# Shaping a minibinder against an Enterobacterales cytoplasmic protein

The binder covered a patch of β-strands and neighboring loops on a cytoplasmic protein from Enterobacterales. Aromatic and aliphatic side chains lay across this surface, interspersed with lysines, arginines and small polar residues.

Target sequence: MIKFQDFRKRYSEVLKVEDEEKKSFQKVAGMIVRHFESSLDLEYSQYPVTFSGNPAENNILLSYVFIATEKGGRHVELKALRPDKKGALSFYVCLTVDKSTMSYPKRTLYARLSLRCNGDGFTVTVGEEAIETDLSKYPTEAELAAISEATKHVMLIELGSDAPKRKY

Starting minibinder, 69 residues: MKDTITFSEAFEYALELAGGDKVEAAQALDLAQEEVAEDGDFDFISGDNLPDTEWDAEELIEAIERLLR

Here is the predicted structure of the unmutated complex.
């Protein structure tokens, strides 16, 4: 005879599976972002924000590479990412560009990525026109590099679609 | 209301909205300046001069508010 405790046990098992899937997505998203950052060969991973005339107060560093949940959005932590109800994890890989670490204005480029389970691995969609590529269960350097280069390509198109430089 | 706001004044406003979180305020301000800077006559600014630079107050404040909500 099925009792209420059997429903509670099943519910707990479902929640555990959902949590494990979420963490798997977050882990893979982390691998993608870390590979992307590493592949840029940044001179500095962070830049200072100068908001006070008193140099001692200007102690905030922001990262050149971060993730967001919406275009134009602030950075979010990997642990804040949630799969949608269709089982896909979507986020933006973001890159700040400038003329130098101390110069303004800066410009942030956004590339949308979407992850979906595909067997033991993932299908990764890069950009709005959805070029798909696969990741194995244990992503290889070549697989991660393909995603990084596609991500950079999306960002370069965005940067190149802006009008010629402002009047200097 | 002023027509312009300095970068340092905008930071103090962002800091108030962020409940004292300097990193959150700085990121919001950093992204907000991108939106305002798209409007033409903007020249590159050295970081030493940035705090005293003047920005469109309505546009910069609106962007900061959106980013911190």
């Amino acid at each position: 005879m099925i009792k209420f405790q059997d429903f509670r046990k099943r519910y707990s098992e479902v929640l555990k599976v959902e949590d494990e899937e979420k963490k798997s997505f977050q882990k893979v998203a982390g691998m993608i972002v870390r590979h992307f950052e590493s592949s840029l060969d940044l001179e500095y991973s962070q830049y200072p924000v100068t908001f006070s005339g008193n140099p001692a107060e200007n102690n905030i560093l922001l990262s050149y590479v971060f993730i967001a949940t919406e275009k134009g959005g602030r950075h979010v932590e990997l642990k804040a990412l949630r799969p949608d109800k269709k089982g896909a994890l979507s986020f933006y890989v973001c890159l700040t560009v400038d003329k130098s670490t101390m110069s303004y204005p800066k410009r942030t480029l956004y590339a949308r990525l979407s992850l979906r389970c595909n067997g033991d691995g993932f299908t990764v969609t890069v950009g709005e026109e959805a070029i798909e590529t696969d990741l194995s269960k244990y992503p290889t350097e070549a697989e991660l590099a393909a995603i990084s280069e596609a991500t950079k390509h999306v960002m370069l198109i965005e940067l190149g679609s802006d009008a010629p430089k402002r009047k200097y | 209301m002023k027509d312009t706001i300095t970068f340092s004044e905008a930071f103090e406003y962002a800091l108030e909205l962020a409940g004292g979180d300097k990193v959150e305020a700085a990121q919001a301000l950093d992204l907000a300046q991108e939106e305002v800077a798209e409007d033409g006559d903007f020249d590159f600014i050295s970081g030493d001069n940035l705090p005293d630079t003047e920005w469109d107050a309505e546009e910069l404040i609106e962007a900061i508010e959106r980013l911190l909500r």

All structures were predicted, and each effect came from a computed interface score, unconfirmed by experiment. Every trial made replacements in the best binder so far, called the parent, and was judged against it.

## Trial 1: Phe42Ile/Pro51Thr

The predicted effect of Phe42Ile/Pro51Thr was negative. In the binder's loop, Phe42 had rested against target Pro105, which the smaller isoleucine only grazed. In helix 3, threonine kept proline's contacts with target Thr50, Phe51 and Ser52. Losing aromatic packing or proline's rigidity may have mattered, but the trial did not separate them.

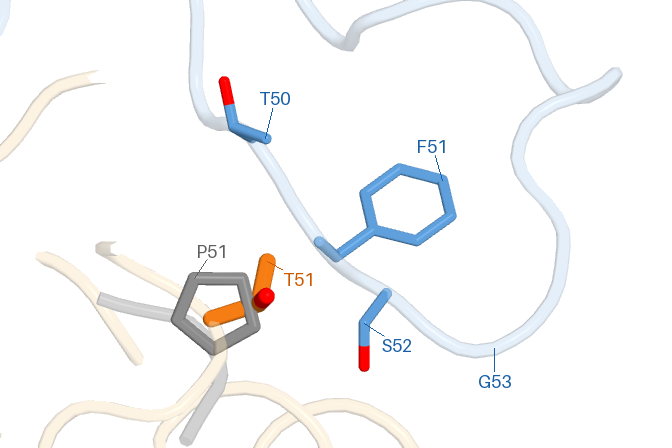
Pro51Thr is shown beside target Thr50, Phe51 and Ser52, with the old side chain gray, the new one orange and the target's residues blue. The close-ups each come from a single predicted structure, whose polar contacts are dashed; the text counts only contacts that most of the models share.

## Trial 2: Leu31Tyr

Leu31Tyr was far inferior by the score. Leucine in helix 2 had lain against target Arg74, whereas tyrosine only brushed target Gly73. The binder shifted, and its Ile45 lost a backbone hydrogen bond to target Tyr104. The larger ring probably fitted poorly, disturbing contacts well beyond its own site.

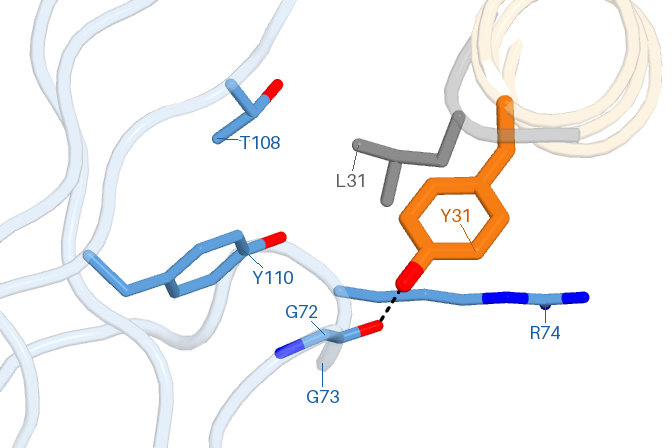
Leu31Tyr is shown with target Gly73, Arg74, Thr108 and Tyr110.

## Trial 3: Val23Met

Val23Met had a negative predicted effect. From helix 2, methionine settled against target Ile60, which valine had scarcely reached, but binder Glu34 lost its packing with target Lys106. The local gain apparently did not repay the cost of accommodating methionine.

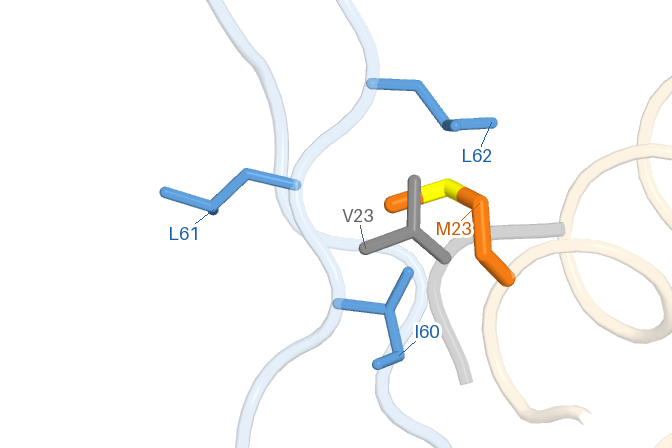
Val23Met appears beside target Ile60, Leu61 and Leu62.

## Trial 4: Leu68Glu

By the score, Leu68Glu was inferior to the parent. This helix 4 replacement exchanged packing against target Arg74 for a salt bridge with it. The binder moved, losing the backbone hydrogen bonds from its Ile45 and Gly47 to target Tyr104 and Met102, respectively. Those losses may have outweighed the attraction between opposite charges.

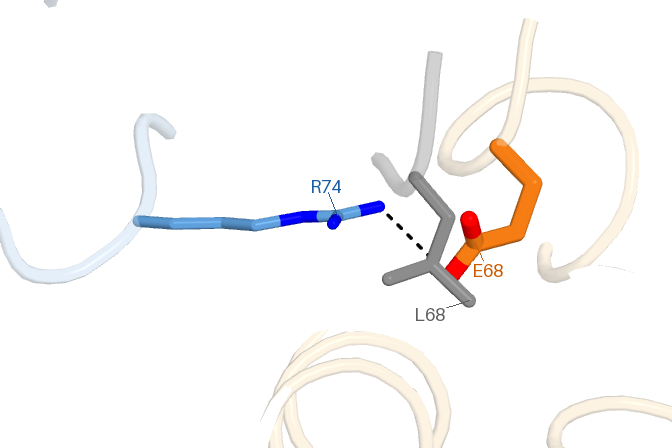
Leu68Glu is drawn next to target Arg74.

## Trial 5: Phe44Ile

For Phe44Ile, the predicted effect was strongly negative. Phenylalanine in the binder's loop had leaned on target Lys99 and Ser103, while isoleucine only skimmed target Pro105. The backbone bonds to target Tyr104 and Met102 again disappeared. Isoleucine branches close to the main chain and may have hindered the loop conformation that supported them.

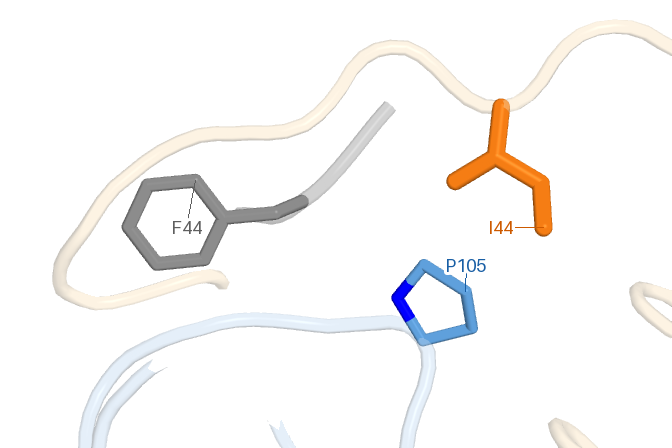
Phe44Ile is shown near target Pro105, with the old binder superimposed on the new pose.

## Trial 6: Phe44Asp

Phe44Asp was superior by the score and became the parent. Aspartate traded the ring's packing for a salt bridge with target Lys99. Elsewhere, binder Phe7, Leu29 and Asp30 gained contact with target Phe51, although binder Phe42 left target Pro105. A small acidic residue plausibly suited this lysine-bearing target loop better than either hydrophobic side chain.

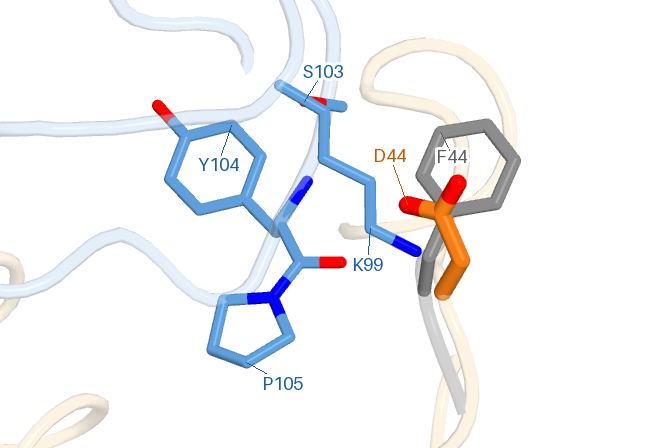
Phe44Asp appears with target Lys99, Ser103, Tyr104 and Pro105.

## Trial 7: Leu29Ala

The predicted effect of Leu29Ala was positive, and it was carried forward with Asp44. Shortening this helix 2 side chain removed most of its contact with target Phe51. However, binder Ser8 gained a hydrogen bond to that residue's backbone, and binder Phe7 and Gln27 reached target Val49 and Leu62, respectively. Some other helix 2 contacts lapsed. Removing bulk may have let the helices settle more favorably overall.

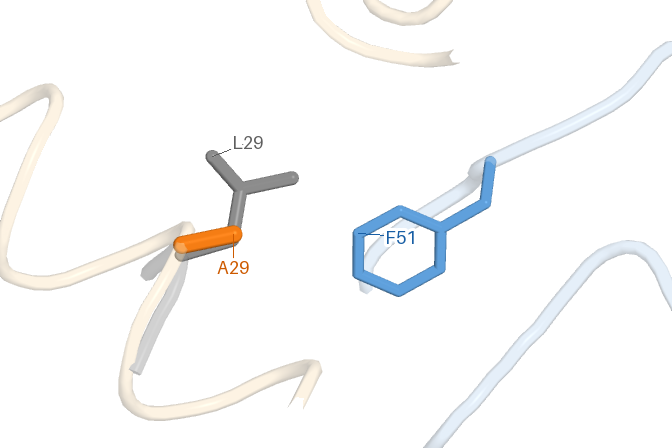
Leu29Ala is shown beside target Phe51.

## Trial 8: Val23Gln

Val23Gln was about level with the parent and was not retained. Valine had lightly touched target Ile60 and Leu62, whereas glutamine formed a hydrogen bond to the backbone of target Leu61. Because polar groups give up bonds to water on entering an interface, the exchange may have brought little net gain.

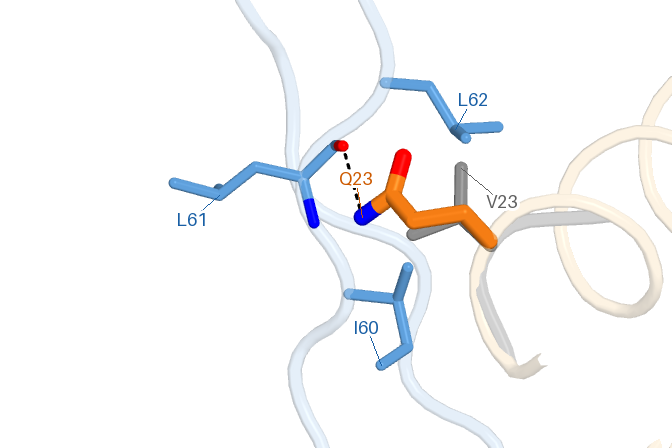
Val23Gln is drawn with target Ile60, Leu61 and Leu62.

## Trial 9: Asp44Lys/Pro51Thr

Asp44Lys/Pro51Thr proved far inferior by the score. In this parent, Asp44 only grazed target Lys99, Ser103 and Tyr104, and lysine made no lasting contact at all. Threonine lost proline's contact with target Thr50. Repulsion from target Lys99 was a plausible cause, but Pro51Thr had also appeared in an earlier inferior design, so neither replacement could take sole blame.

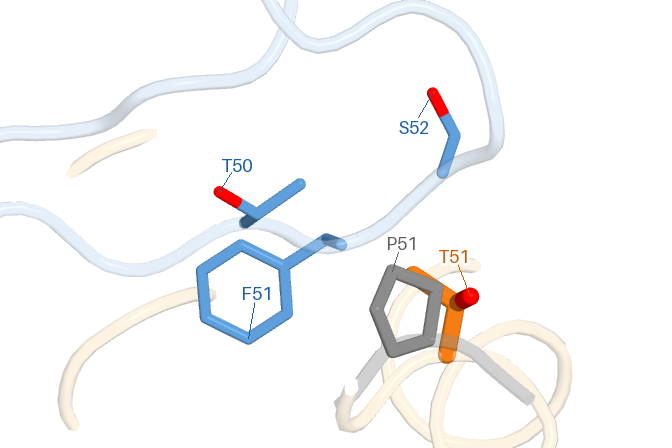
Pro51Thr appears alongside target Thr50, Phe51 and Ser52.

## Trial 10: Glu34Asp/Asp48Phe

Together, Glu34Asp/Asp48Phe had a strongly negative predicted effect. Glu34 in helix 2 had extended along target Lys106, Arg107 and Thr108. Aspartate, one methylene shorter, kept a hydrogen bond to the threonine's backbone but lost the bond to its side chain and the salt bridge to the arginine. Binder position 48, in helix 3, only brushed target Met102 in either form. Lost reach seemed the likelier cause, although an exposed phenylalanine could also have contributed.

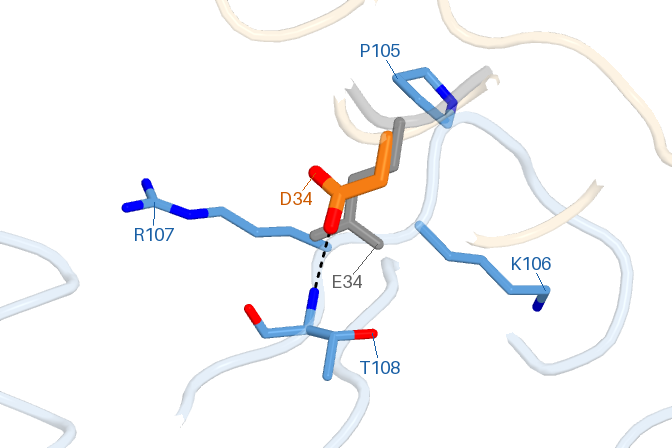
Glu34Asp is shown with target Pro105, Lys106, Arg107 and Thr108.

## Trial 11: Ser8Asp/Gly47Leu

By the score, Ser8Asp/Gly47Leu was superior, and both replacements joined the parent. In helix 3, leucine preserved glycine's backbone bond to target Met102 and added packing against target Pro48, Val49, Thr50, Met102 and Tyr104. In helix 1, aspartate bonded to the backbone of target Ser52, where serine had bonded to that of target Phe51. Binder Phe42 also gained contact with target Lys106 and Arg107. Filling a largely nonpolar space with leucine offered a reasonable explanation, but neither replacement was tested alone.

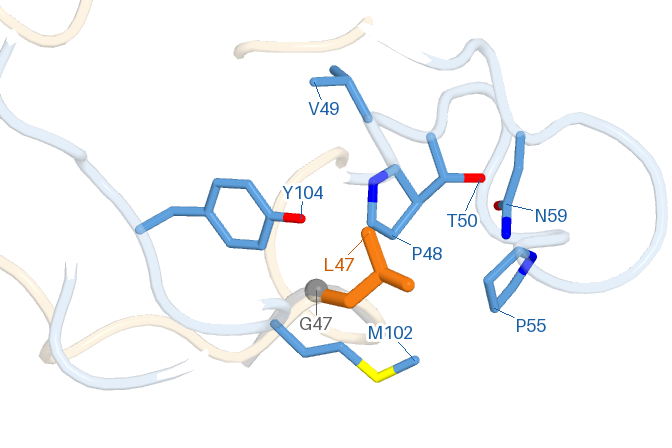
Gly47Leu is drawn among target Pro48, Val49, Thr50, Met102 and Tyr104.

## Trial 12: Asp30Val

The predicted effect of Asp30Val was roughly neutral, leaving the parent unchanged. Aspartate in helix 2 had hydrogen-bonded to target Tyr47 and touched target Leu62. Valine instead nestled against target Val49, Leu62 and Tyr104. This mixed environment apparently accepted nonpolar packing about as readily as a hydrogen bond.

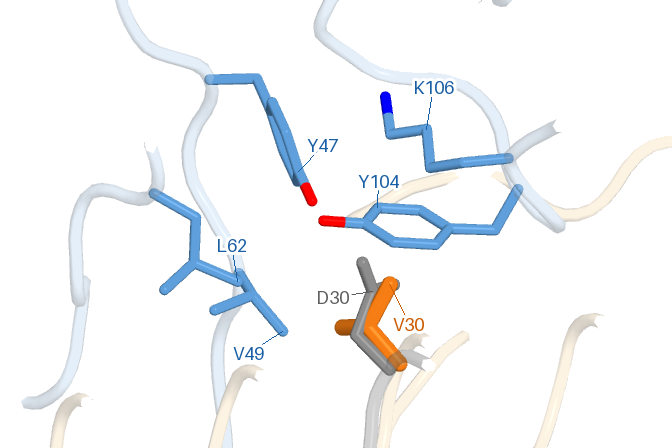
Asp30Val appears with target Tyr47, Val49, Leu62 and Tyr104.

## Trial 13: Ile45Val

Ile45Val was markedly inferior by the score. Both loop residues lay against target Tyr104 and bonded to its backbone, so the local contacts did not explain the large drop. Binder Gln33 and Ala37 did lose contact with target Pro105, suggesting that isoleucine's extra carbon helped support the surrounding structure.

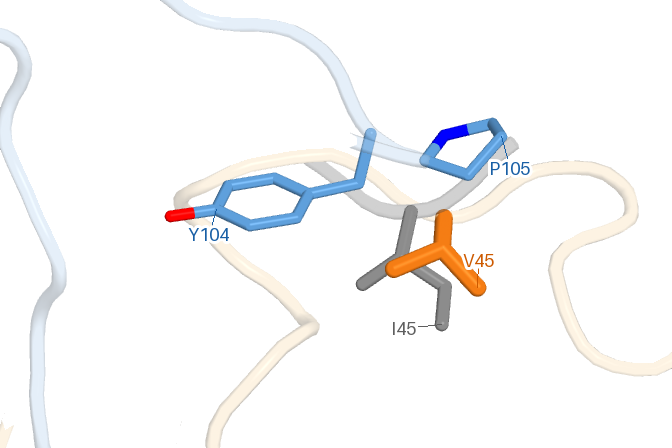
Ile45Val is shown beside target Tyr104 and Pro105.

## Trial 14: Asp30Val/Asp44Glu

Asp30Val/Asp44Glu scored about the same as the parent and was set aside. Valine repeated its exchange of a hydrogen bond for nonpolar packing. Asp44 had bonded through its backbone to target Tyr104 in this parent, whereas glutamate formed a salt bridge with target Lys99 and touched target Ser103. Since Asp30Val alone was neutral, either acid seemed acceptable at binder position 44.

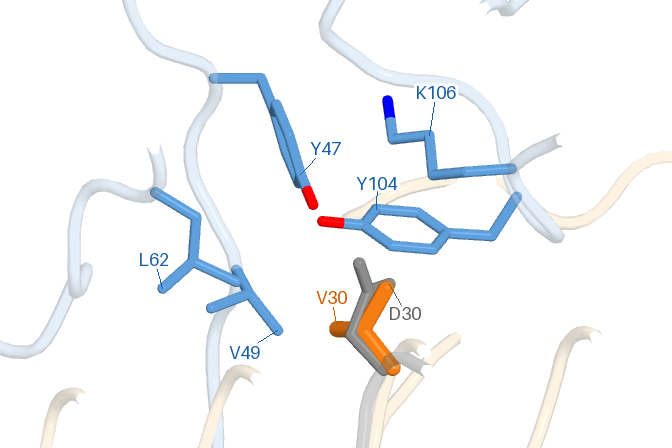
Asp30Val is drawn near target Tyr47, Val49, Leu62 and Tyr104.

## Trial 15: Trp55Met

For Trp55Met, the predicted effect was negative. Tryptophan in the binder's second strand had rested against target Pro105, but methionine found no stable partner on the target. Binder Phe42 also lost contact with target Lys106 and Arg107. A flexible chain was probably a poor substitute for a broad aromatic surface beside proline.

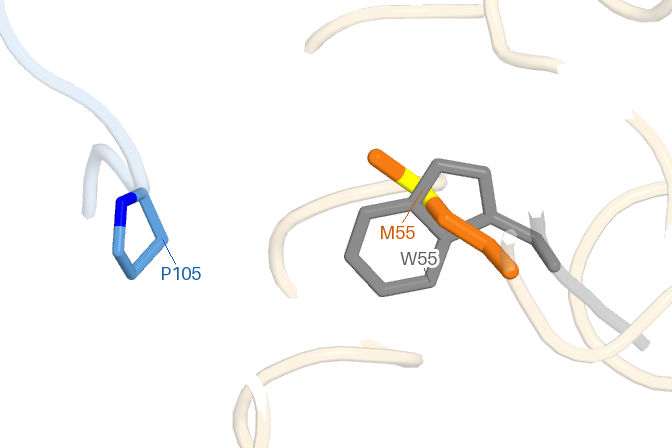
Trp55Met appears next to target Pro105.

## Trial 16: Asp52Asn/Leu68Phe

Asp52Asn/Leu68Phe had an essentially neutral predicted effect, and the parent was kept. Binder position 52, in helix 3, made no persistent target contact in either form. Phenylalanine lay against target Arg74 as leucine had, suggesting room for a larger nonpolar group at binder position 68.

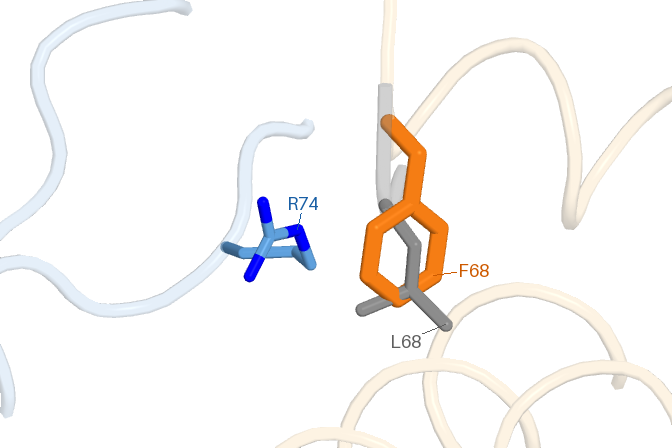
Leu68Phe is shown with target Arg74.

## Trial 17: Leu31Phe

By the score, Leu31Phe was far inferior. Phenylalanine kept leucine's contact with target Arg74 and added one with target Phe66. In the binder's loop, however, Phe42 lost target Arg107, and Asp43 lost packing with target Asp98 and a hydrogen bond to the backbone of target Lys99. As with tyrosine, a ring at this position appeared to unsettle the loop.

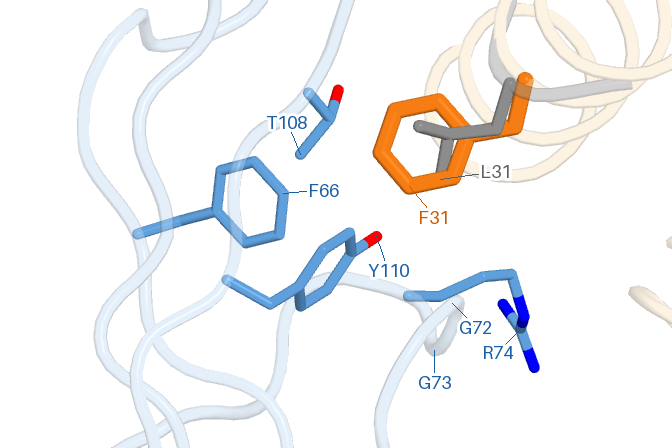
Leu31Phe is drawn with target Phe66, Gly73, Arg74 and Tyr110.

## The final design

The best design came from trial 11 and carried Ser8Asp/Leu29Ala/Phe44Asp/Gly47Leu. It was far superior to the start by the score, and its interface was predicted with confidence.

Final sequence: MKDTITFDEAFEYALELAGGDKVEAAQAADLAQEEVAEDGDFDDISLDNLPDTEWDAEELIEAIERLLR

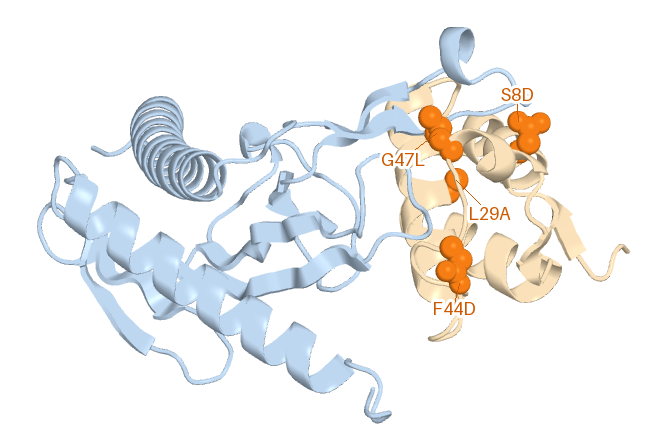
The final complex is shown with the target pale blue, the binder pale orange and the side chains that differ from the start as orange spheres.

## What the target wanted from a binder

The predictions favored a binder that followed the target loop around Tyr104, with backbone hydrogen bonds from binder residues 43 to 45 and 47. On the binder, they favored an acid at 44, isoleucine at 45 and aromatic side chains near target Pro105, at 55 and possibly 42. Leucine at 47 and aspartate at 8 were favored as a pair. Helix 2 did best with a small residue at 29, leucine at 31 and probably the full reach of glutamate at 34. Binder position 30 accepted aspartate or valine, and position 68 accepted leucine or phenylalanine.

The predictions disfavored aromatic rings at binder position 31, isoleucine at 44, valine at 45, methionine at 23 or 55, and glutamate at 68. Lysine at 44 and threonine at 51 were suspect, though tested only in pairs. An added local contact was generally no advantage when it came at the expense of the backbone bonds along the target loop.